# A nanobody against dehydrogenase/reductase 4

The surface this nanobody covers on dehydrogenase/reductase 4, a bilaterian protein, combines several loops with the face of a helix. Every structure and effect described here is a prediction, and none rests on a binding measurement.

Target: MWGKLRKLHGGIDILVSNAAVNPFFGNLMDVTEEVWDKILDINVKATALMTKAVVPEMEKRGGGSVVIVASIAAYTPFPGLGPYNVSKTALLGLGKNLAIELAHSNIRVNCLAPGIIKTNFSQVLWMDKAREETLKEAMRIRRLGTPEDCAGIVSFLCSEDASYITGETVTVAGGAPSRL

Starting nanobody: EVQLVESGGGLVEAGGSLRLSCVASGLTAGILGMAWFRQVPGQEREFVSHILWRSGKTYYADSVKGRFTISRDNAKNAMYLQMNELKPDDTAVYYCAAFALTVDSDGHLVLSDFWGQGTQVTVSS

Backbone model:
Amino acid sequence: MWGKLRKLHGGIDILVSNAAVNPFFGNLMDVTEEVWDKILDINVKATALMTKAVVPEMEKRGGGSVVIVASIAAYTPFPGLGPYNVSKTALLGLGKNLAIELAHSNIRVNCLAPGIIKTNFSQVLWMDKAREETLKEAMRIRRLGTPEDCAGIVSFLCSEDASYITGETVTVAGGAPSRL
Amino acid sequence: EVQLVESGGGLVEAGGSLRLSCVASGLTAGILGMAWFRQVPGQEREFVSHILWRSGKTYYADSVKGRFTISRDNAKNAMYLQMNELKPDDTAVYYCAAFALTVDSDGHLVLSDFWGQGTQVTVSS
Repeated sequence: MWGKLRKLHGGIDILVSNAAVNPFFGNLMDVTEEVWDKILDINVKATALMTKAVVPEMEKRGGGSVVIVASIAAYTPFPGLGPYNVSKTALLGLGKNLAIELAHSNIRVNCLAPGIIKTNFSQVLWMDKAREETLKEAMRIRRLGTPEDCAGIVSFLCSEDASYITGETVTVAGGAPSRL
Repeated sequence: EVQLVESGGGLVEAGGSLRLSCVASGLTAGILGMAWFRQVPGQEREFVSHILWRSGKTYYADSVKGRFTISRDNAKNAMYLQMNELKPDDTAVYYCAAFALTVDSDGHLVLSDFWGQGTQVTVSS
């Protein structure tokens, strides 16, 4: 759904950074140095470097908007996803730091924290219902999210209507637990 | 990885009882729910029962209500299915499933399912 770079208005003035990493699923104490390196490189360092790469073009156009895709895992860590959770937490700090430093260039930087996204259709119709009931109870949500649930807030954060919003994190999680 | 091993299947006369067990190993702290499905060759898998892991709330297919009881033991990471008043129509391979949060190839949090290899239940007339 979301790419790391999106063109609008005939130039590069919007960056939507979404990490596409295949996470480690296991106990945090069993995580290898290689797994740590890969997750931090892809989720955190790559995000910073991609932002760095697009800043000159945004400055030439008189400003821009960066949306960093984090996760509700940054607020409510889930068992088995330790390095992913840490990396998504780090993105919140990255977003705040970039917002401060890029303000002089009229570049706004905000984070999006999506909740649980609907999985692909399963072989068995009842499996989808069992999954859904499990999540509704566990996460206190009325339905699963879709990639489309995030599209509106991204469009808003990148628009003139959000011109006074930078350094913020917006959760799009259907009521799933987030920051205190 | 979550690994699931079913046991307790076998041959039983109609009206009899069996108790199925499913033991989870590997990364079990992330399990949010577990379920039983069954499959007759040539048919799609059929929902039997599921249990929410934290609350213990249970759900049953209409065809098994009152006869089957699902339960869990969080300390042992085990789920059970007590099957009473078995009928020939209950003959199937019974599969254990577990639900946990993972991350897909797009970096999204998703609920994923993990499956056991199945255990055969045969109910004779």

Residues are numbered sequentially along each chain, not by an antibody scheme. Each candidate mutates the template, the best nanobody so far.

## L111E

Problem: Binder L111, in CDR3, rests against target R131 and L135. Is it correct to say that L111E outperforms the template?

Solution: No, it is predicted to underperform. The glutamate forms a salt bridge with target R131 and backbone hydrogen bonds with I117 and T119, but leaves L135. The polar gains probably do not repay placing a charge among hydrophobic side chains.

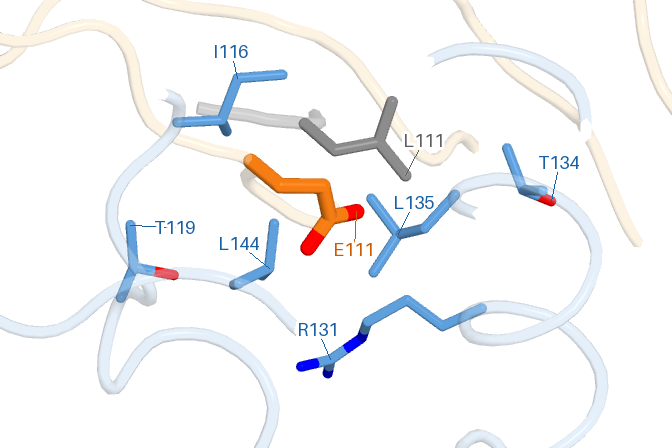
L111E beside target R131, L135 and L144, with the old side chain gray, the new one orange and the target blue. The close-ups each come from a single predicted structure, whose polar contacts are dashed; only those that persist from model to model count as bonds in the text.

## V103F

Problem: V103, in CDR3, sits against target L81 and Y84. Does V103F bring stronger binding?

Solution: No, predicted binding weakens greatly. No reliable pose emerges, perhaps because the ring is too large for the space valine fills.

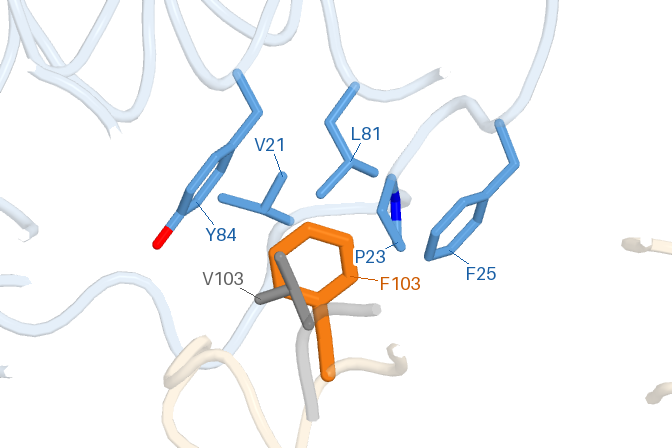
V103F with target F25, L81 and Y84.

## L27I/L52H/L101D/L111K

Problem: Binder L27 touches target F25 and G80, L52 touches T134 and E137, L101 touches F78 and I116, and L111 touches R131 and L135. Does this candidate gain or lose affinity?

Solution: It loses much of its predicted affinity, and its placement is uncertain. Aspartate beside target F78 and lysine beside R131 both look unfavorable, but neither is tested alone.

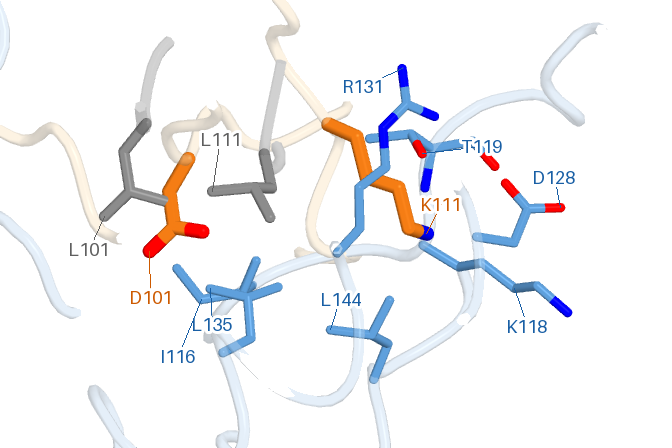
L111K/L101D, overlaid on the template's pose, with target I116, R131 and L135.

## F99Q/L101Y/T102I/L109A

Problem: In CDR3, F99 meets target M127, A130 and R131, L101 meets F78 and I116, and T102 meets F25. Binder L109 lies against target F78, Y84 and I116 and pairs backbones with I117. Does this candidate outperform the template?

Solution: No, it is predicted to fall far short, with no dependable pose. Lost hydrophobic packing is plausible, though no single mutation can be blamed.

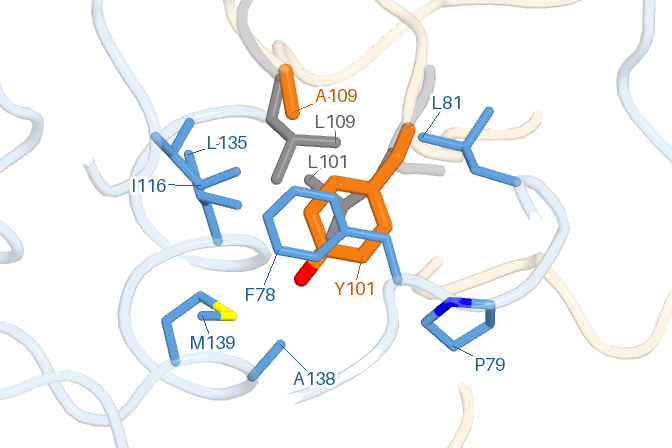
L109A/L101Y with target F78, L81 and I116.

## G33Y

Problem: G33, in CDR1, only grazes target T134. Does G33Y strengthen binding?

Solution: No, modelled binding weakens. The complex is not reliably placed; there may be no room for tyrosine against the target helix.

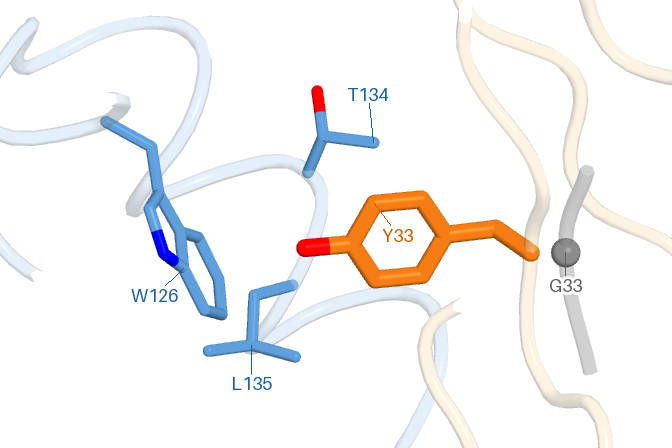
G33Y with target W126, T134 and L135.

## L27S

Problem: L27, in CDR1, leans on target F25 and G80. Does L27S gain or lose affinity?

Solution: Neither; predicted affinity is about the same, and the template stays. Serine still touches target F25 and hydrogen-bonds to its backbone, suggesting that leucine's bulk is dispensable.

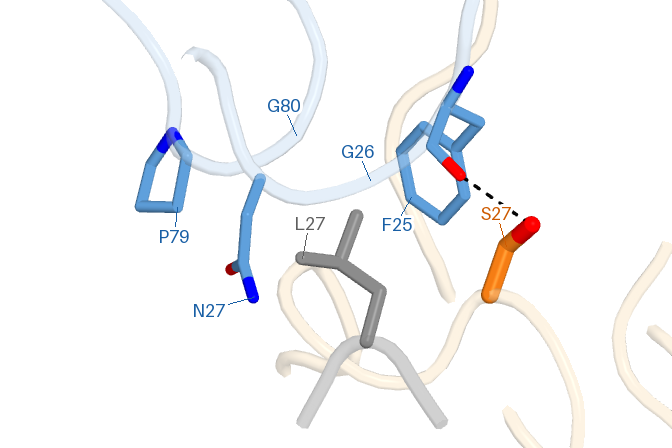
L27S with target F25, G26 and G80.

## L109W

Problem: Binder L109 nestles among target F78, Y84 and I116, its backbone bonded to I117. Is L109W an improvement on the template?

Solution: No, it is predicted to do worse. No trustworthy pose results, and tryptophan likely overfills this pocket.

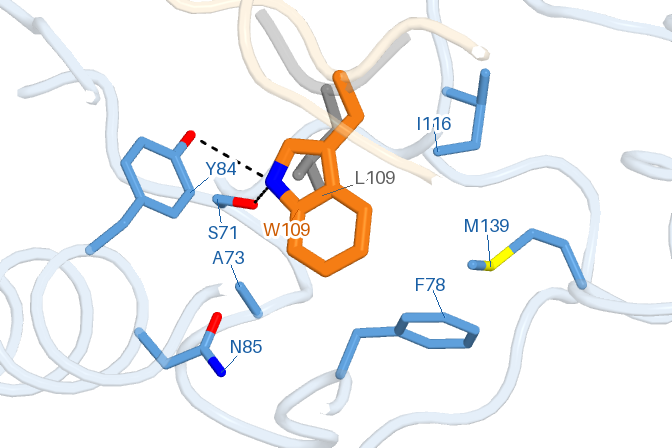
L109W with target F78, Y84 and I116.

## L32Y/L101I/L109I/L111P

Problem: L32, in CDR1, touches target A138. In CDR3, L101 and L109 share target F78 and I116, while L111 meets R131 and L135. Do these mutations bring stronger binding?

Solution: Yes, stronger binding is predicted, and this becomes the template. Binder Y32 spans target L135, A138 and M139, and I101 bridges F78 and L135. Binder I109 keeps target F78, Y84 and the I117 backbone bond, while P111 adds I116. Fuller coverage of the hydrophobic surface may explain the gain, which belongs to the group.

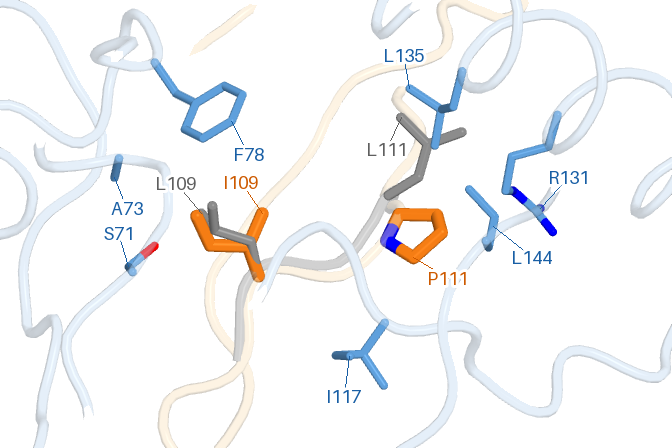
L109I/L111P with target F78, I117, R131 and L135.

## F99I

Problem: Binder F99 now lies on target A130, R131 and T134. Does F99I gain or lose affinity?

Solution: It gains predicted affinity and is carried forward. Isoleucine touches the same residues, so its own contacts do not explain the gain. The smaller side chain may let CDR3 resettle: binder I101 reaches target L81 and D104 bonds to T119, although some other contacts lapse.

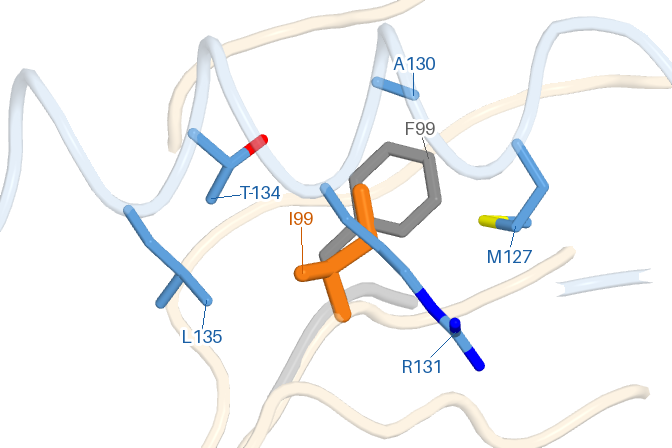
F99I with target A130, R131 and T134.

## G33Y

Problem: Binder G33 still just brushes target T134. Does G33Y outperform the current template?

Solution: No, it is predicted to do far worse. The nanobody takes a different pose, with the tyrosine against target L8 and hydrogen-bonded to H9. This again suggests that the original site cannot accommodate the ring.

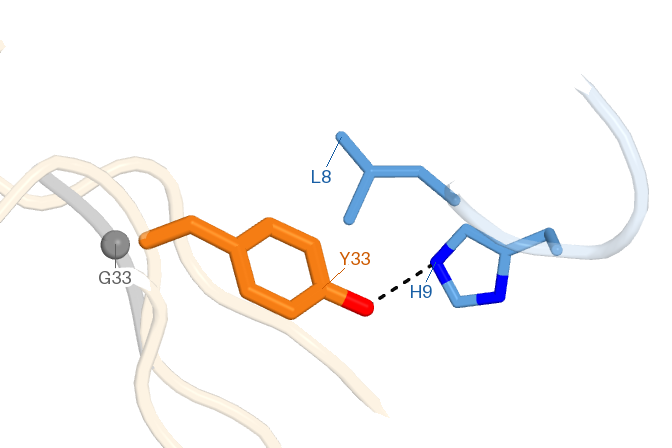
G33Y with target L8 and H9, the template overlaid on the candidate's pose.

## G30K/V103T/S105Y/I109F

Problem: Binder G30 skims target F25 and P79, and S105 skims A19 and A20. Binder V103 contacts target L81 and Y84, and I109 contacts F78, Y84 and the I117 backbone. Does this set strengthen binding?

Solution: No, computed binding weakens sharply. Binder K30 reaches target P79 and Y105 reaches V21 and P23, but T103 gives up L81, and F109 loses Y84 and the I117 bond. The new contacts probably cannot replace these central ones, though the effects are not separated.

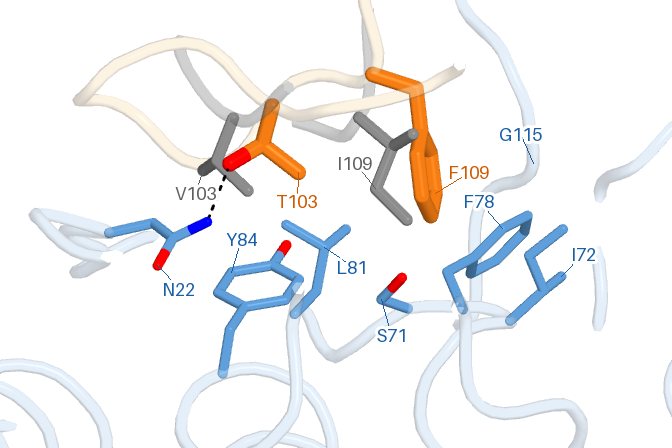
I109F/V103T with target N22, F78, L81 and Y84.

## L27G

Problem: Binder L27 covers target F25, G26 and G80. Does L27G gain or lose affinity?

Solution: Neither; predicted affinity hardly moves, and leucine stays. Glycine makes only glancing contact with the loop, so this side chain seems to contribute little.

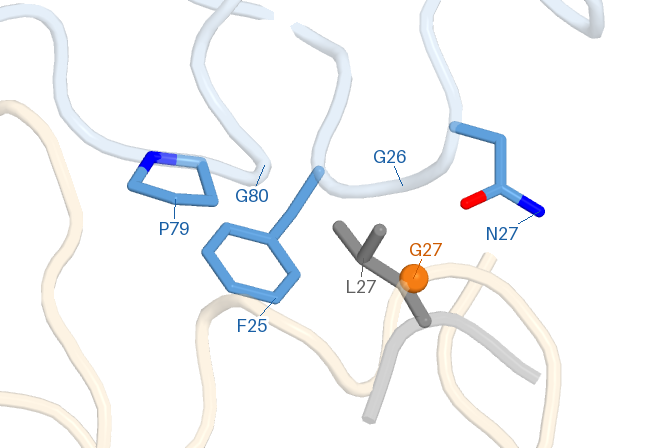
L27G with target F25, G26 and N27.

## V110T

Problem: V110, in CDR3, rests on target N120. Does V110T outperform the template?

Solution: Yes, it is predicted to, and it becomes the template. Threonine keeps that contact and hydrogen-bonds to the backbone of target I117 and T119 and to the T119 side chain. It likely suits this polar loop by adding a hydroxyl while keeping valine's shape.

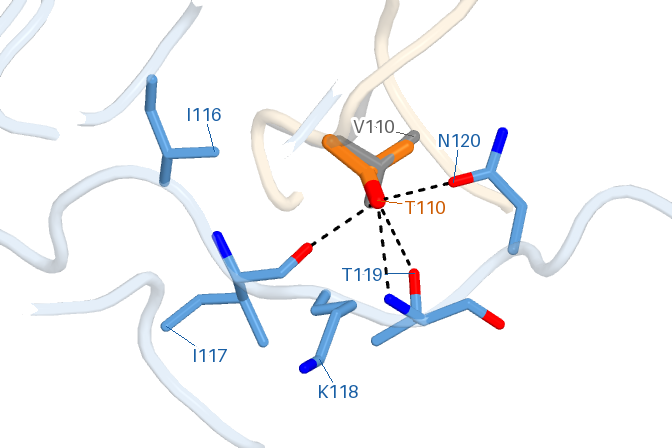
V110T with target I117, T119 and N120.

## L27S

Problem: Binder L27 remains against target F25, G26 and G80. Does L27S strengthen binding in this template?

Solution: No, predicted binding roughly matches the template's, and the mutation is not kept. Serine touches target F25 and G26 and hydrogen-bonds to N27, bonds that may simply replace those with water.

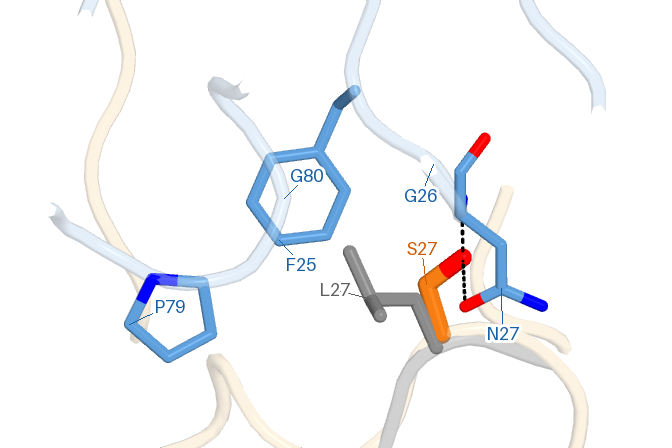
L27S with target F25, G26 and N27.

## P111L

Problem: Binder P111 fits against target I116, R131 and L135, with a backbone hydrogen bond to N120. Does the reversion P111L gain or lose affinity?

Solution: It loses predicted affinity by a wide margin. Leucine keeps target L135 and gains a backbone bond to R131, but drops I116 and N120, while binder Y32, I99 and I101 also shed contacts. Proline thus matters in this template, probably by holding CDR3 in shape.

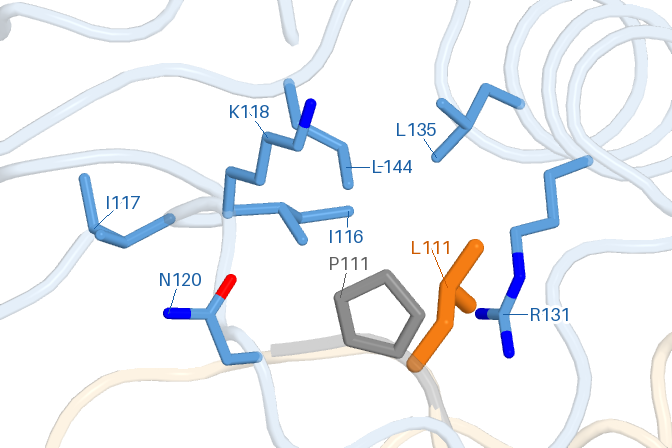
P111L with target I116, N120, R131 and L135.

## D104N/D106E/D113F/F114W

Problem: In CDR3, D104 hydrogen-bonds to target T119, D106 grazes N18 and A19, D113 touches M127 and salt-bridges to R131, and F114 touches F25. Does this candidate outperform the template?

Solution: No, it is predicted to fare much worse. The new residues mostly keep the same partners, but the salt bridge disappears and binder T110 loses its bond to the target T119 backbone. These losses may contribute, but the cause is unresolved.

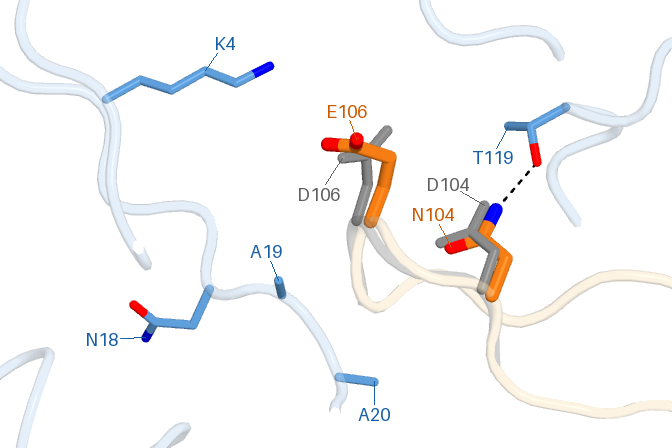
D106E/D104N with target N18, A19 and T119.

## D113T

Problem: Binder D113 touches target M127 and pairs with the charge of R131. Does D113T bring stronger binding?

Solution: No, modelled binding is about equal, and aspartate stays. Threonine keeps target M127 and hydrogen-bonds to R131, so the negative charge appears unnecessary.

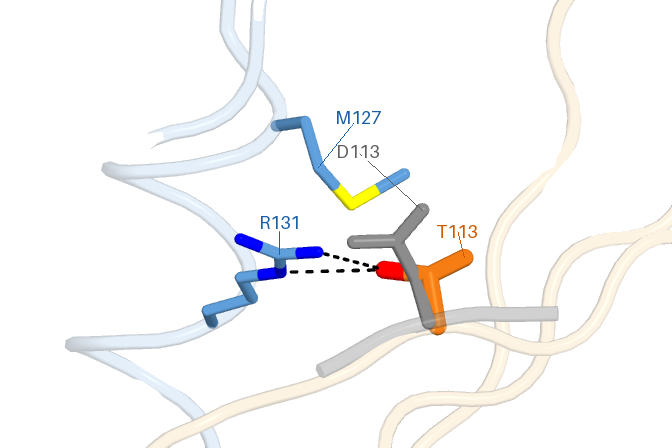
D113T with target M127 and R131.

## What the target wants

The best design carries L32Y/F99I/L101I/L109I/V110T/L111P. It is predicted to bind far better than the starting nanobody, with a confidently modelled interface.

Final nanobody: EVQLVESGGGLVEAGGSLRLSCVASGLTAGIYGMAWFRQVPGQEREFVSHILWRSGKTYYADSVKGRFTISRDNAKNAMYLQMNELKPDDTAVYYCAAIAITVDSDGHITPSDFWGQGTQVTVSS

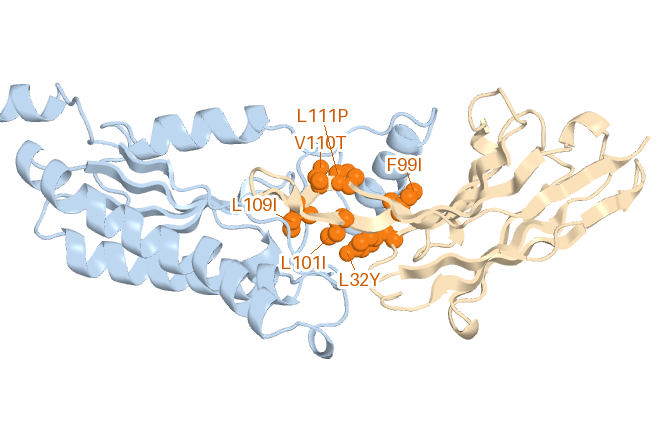
The final complex, target pale blue and binder pale orange, with the mutated side chains as orange spheres.

The predictions favor an interface carried by CDR3, with moderately sized aliphatic side chains: binder I101, V103 and I109 on the target patch of F78, L81 and Y84, and I99 against the helix around R131. They also favor threonine at binder 110 to bond with the target's I117–T119 loop, and proline at 111. Binder Y32 covers the helix near target M139, though its own contribution is untested. Binder 27 tolerates small residues, and 113 accepts aspartate or threonine.

The predictions argue against tyrosine at binder 33, large aromatics at 103 and 109, and glutamate or a return to leucine at 111.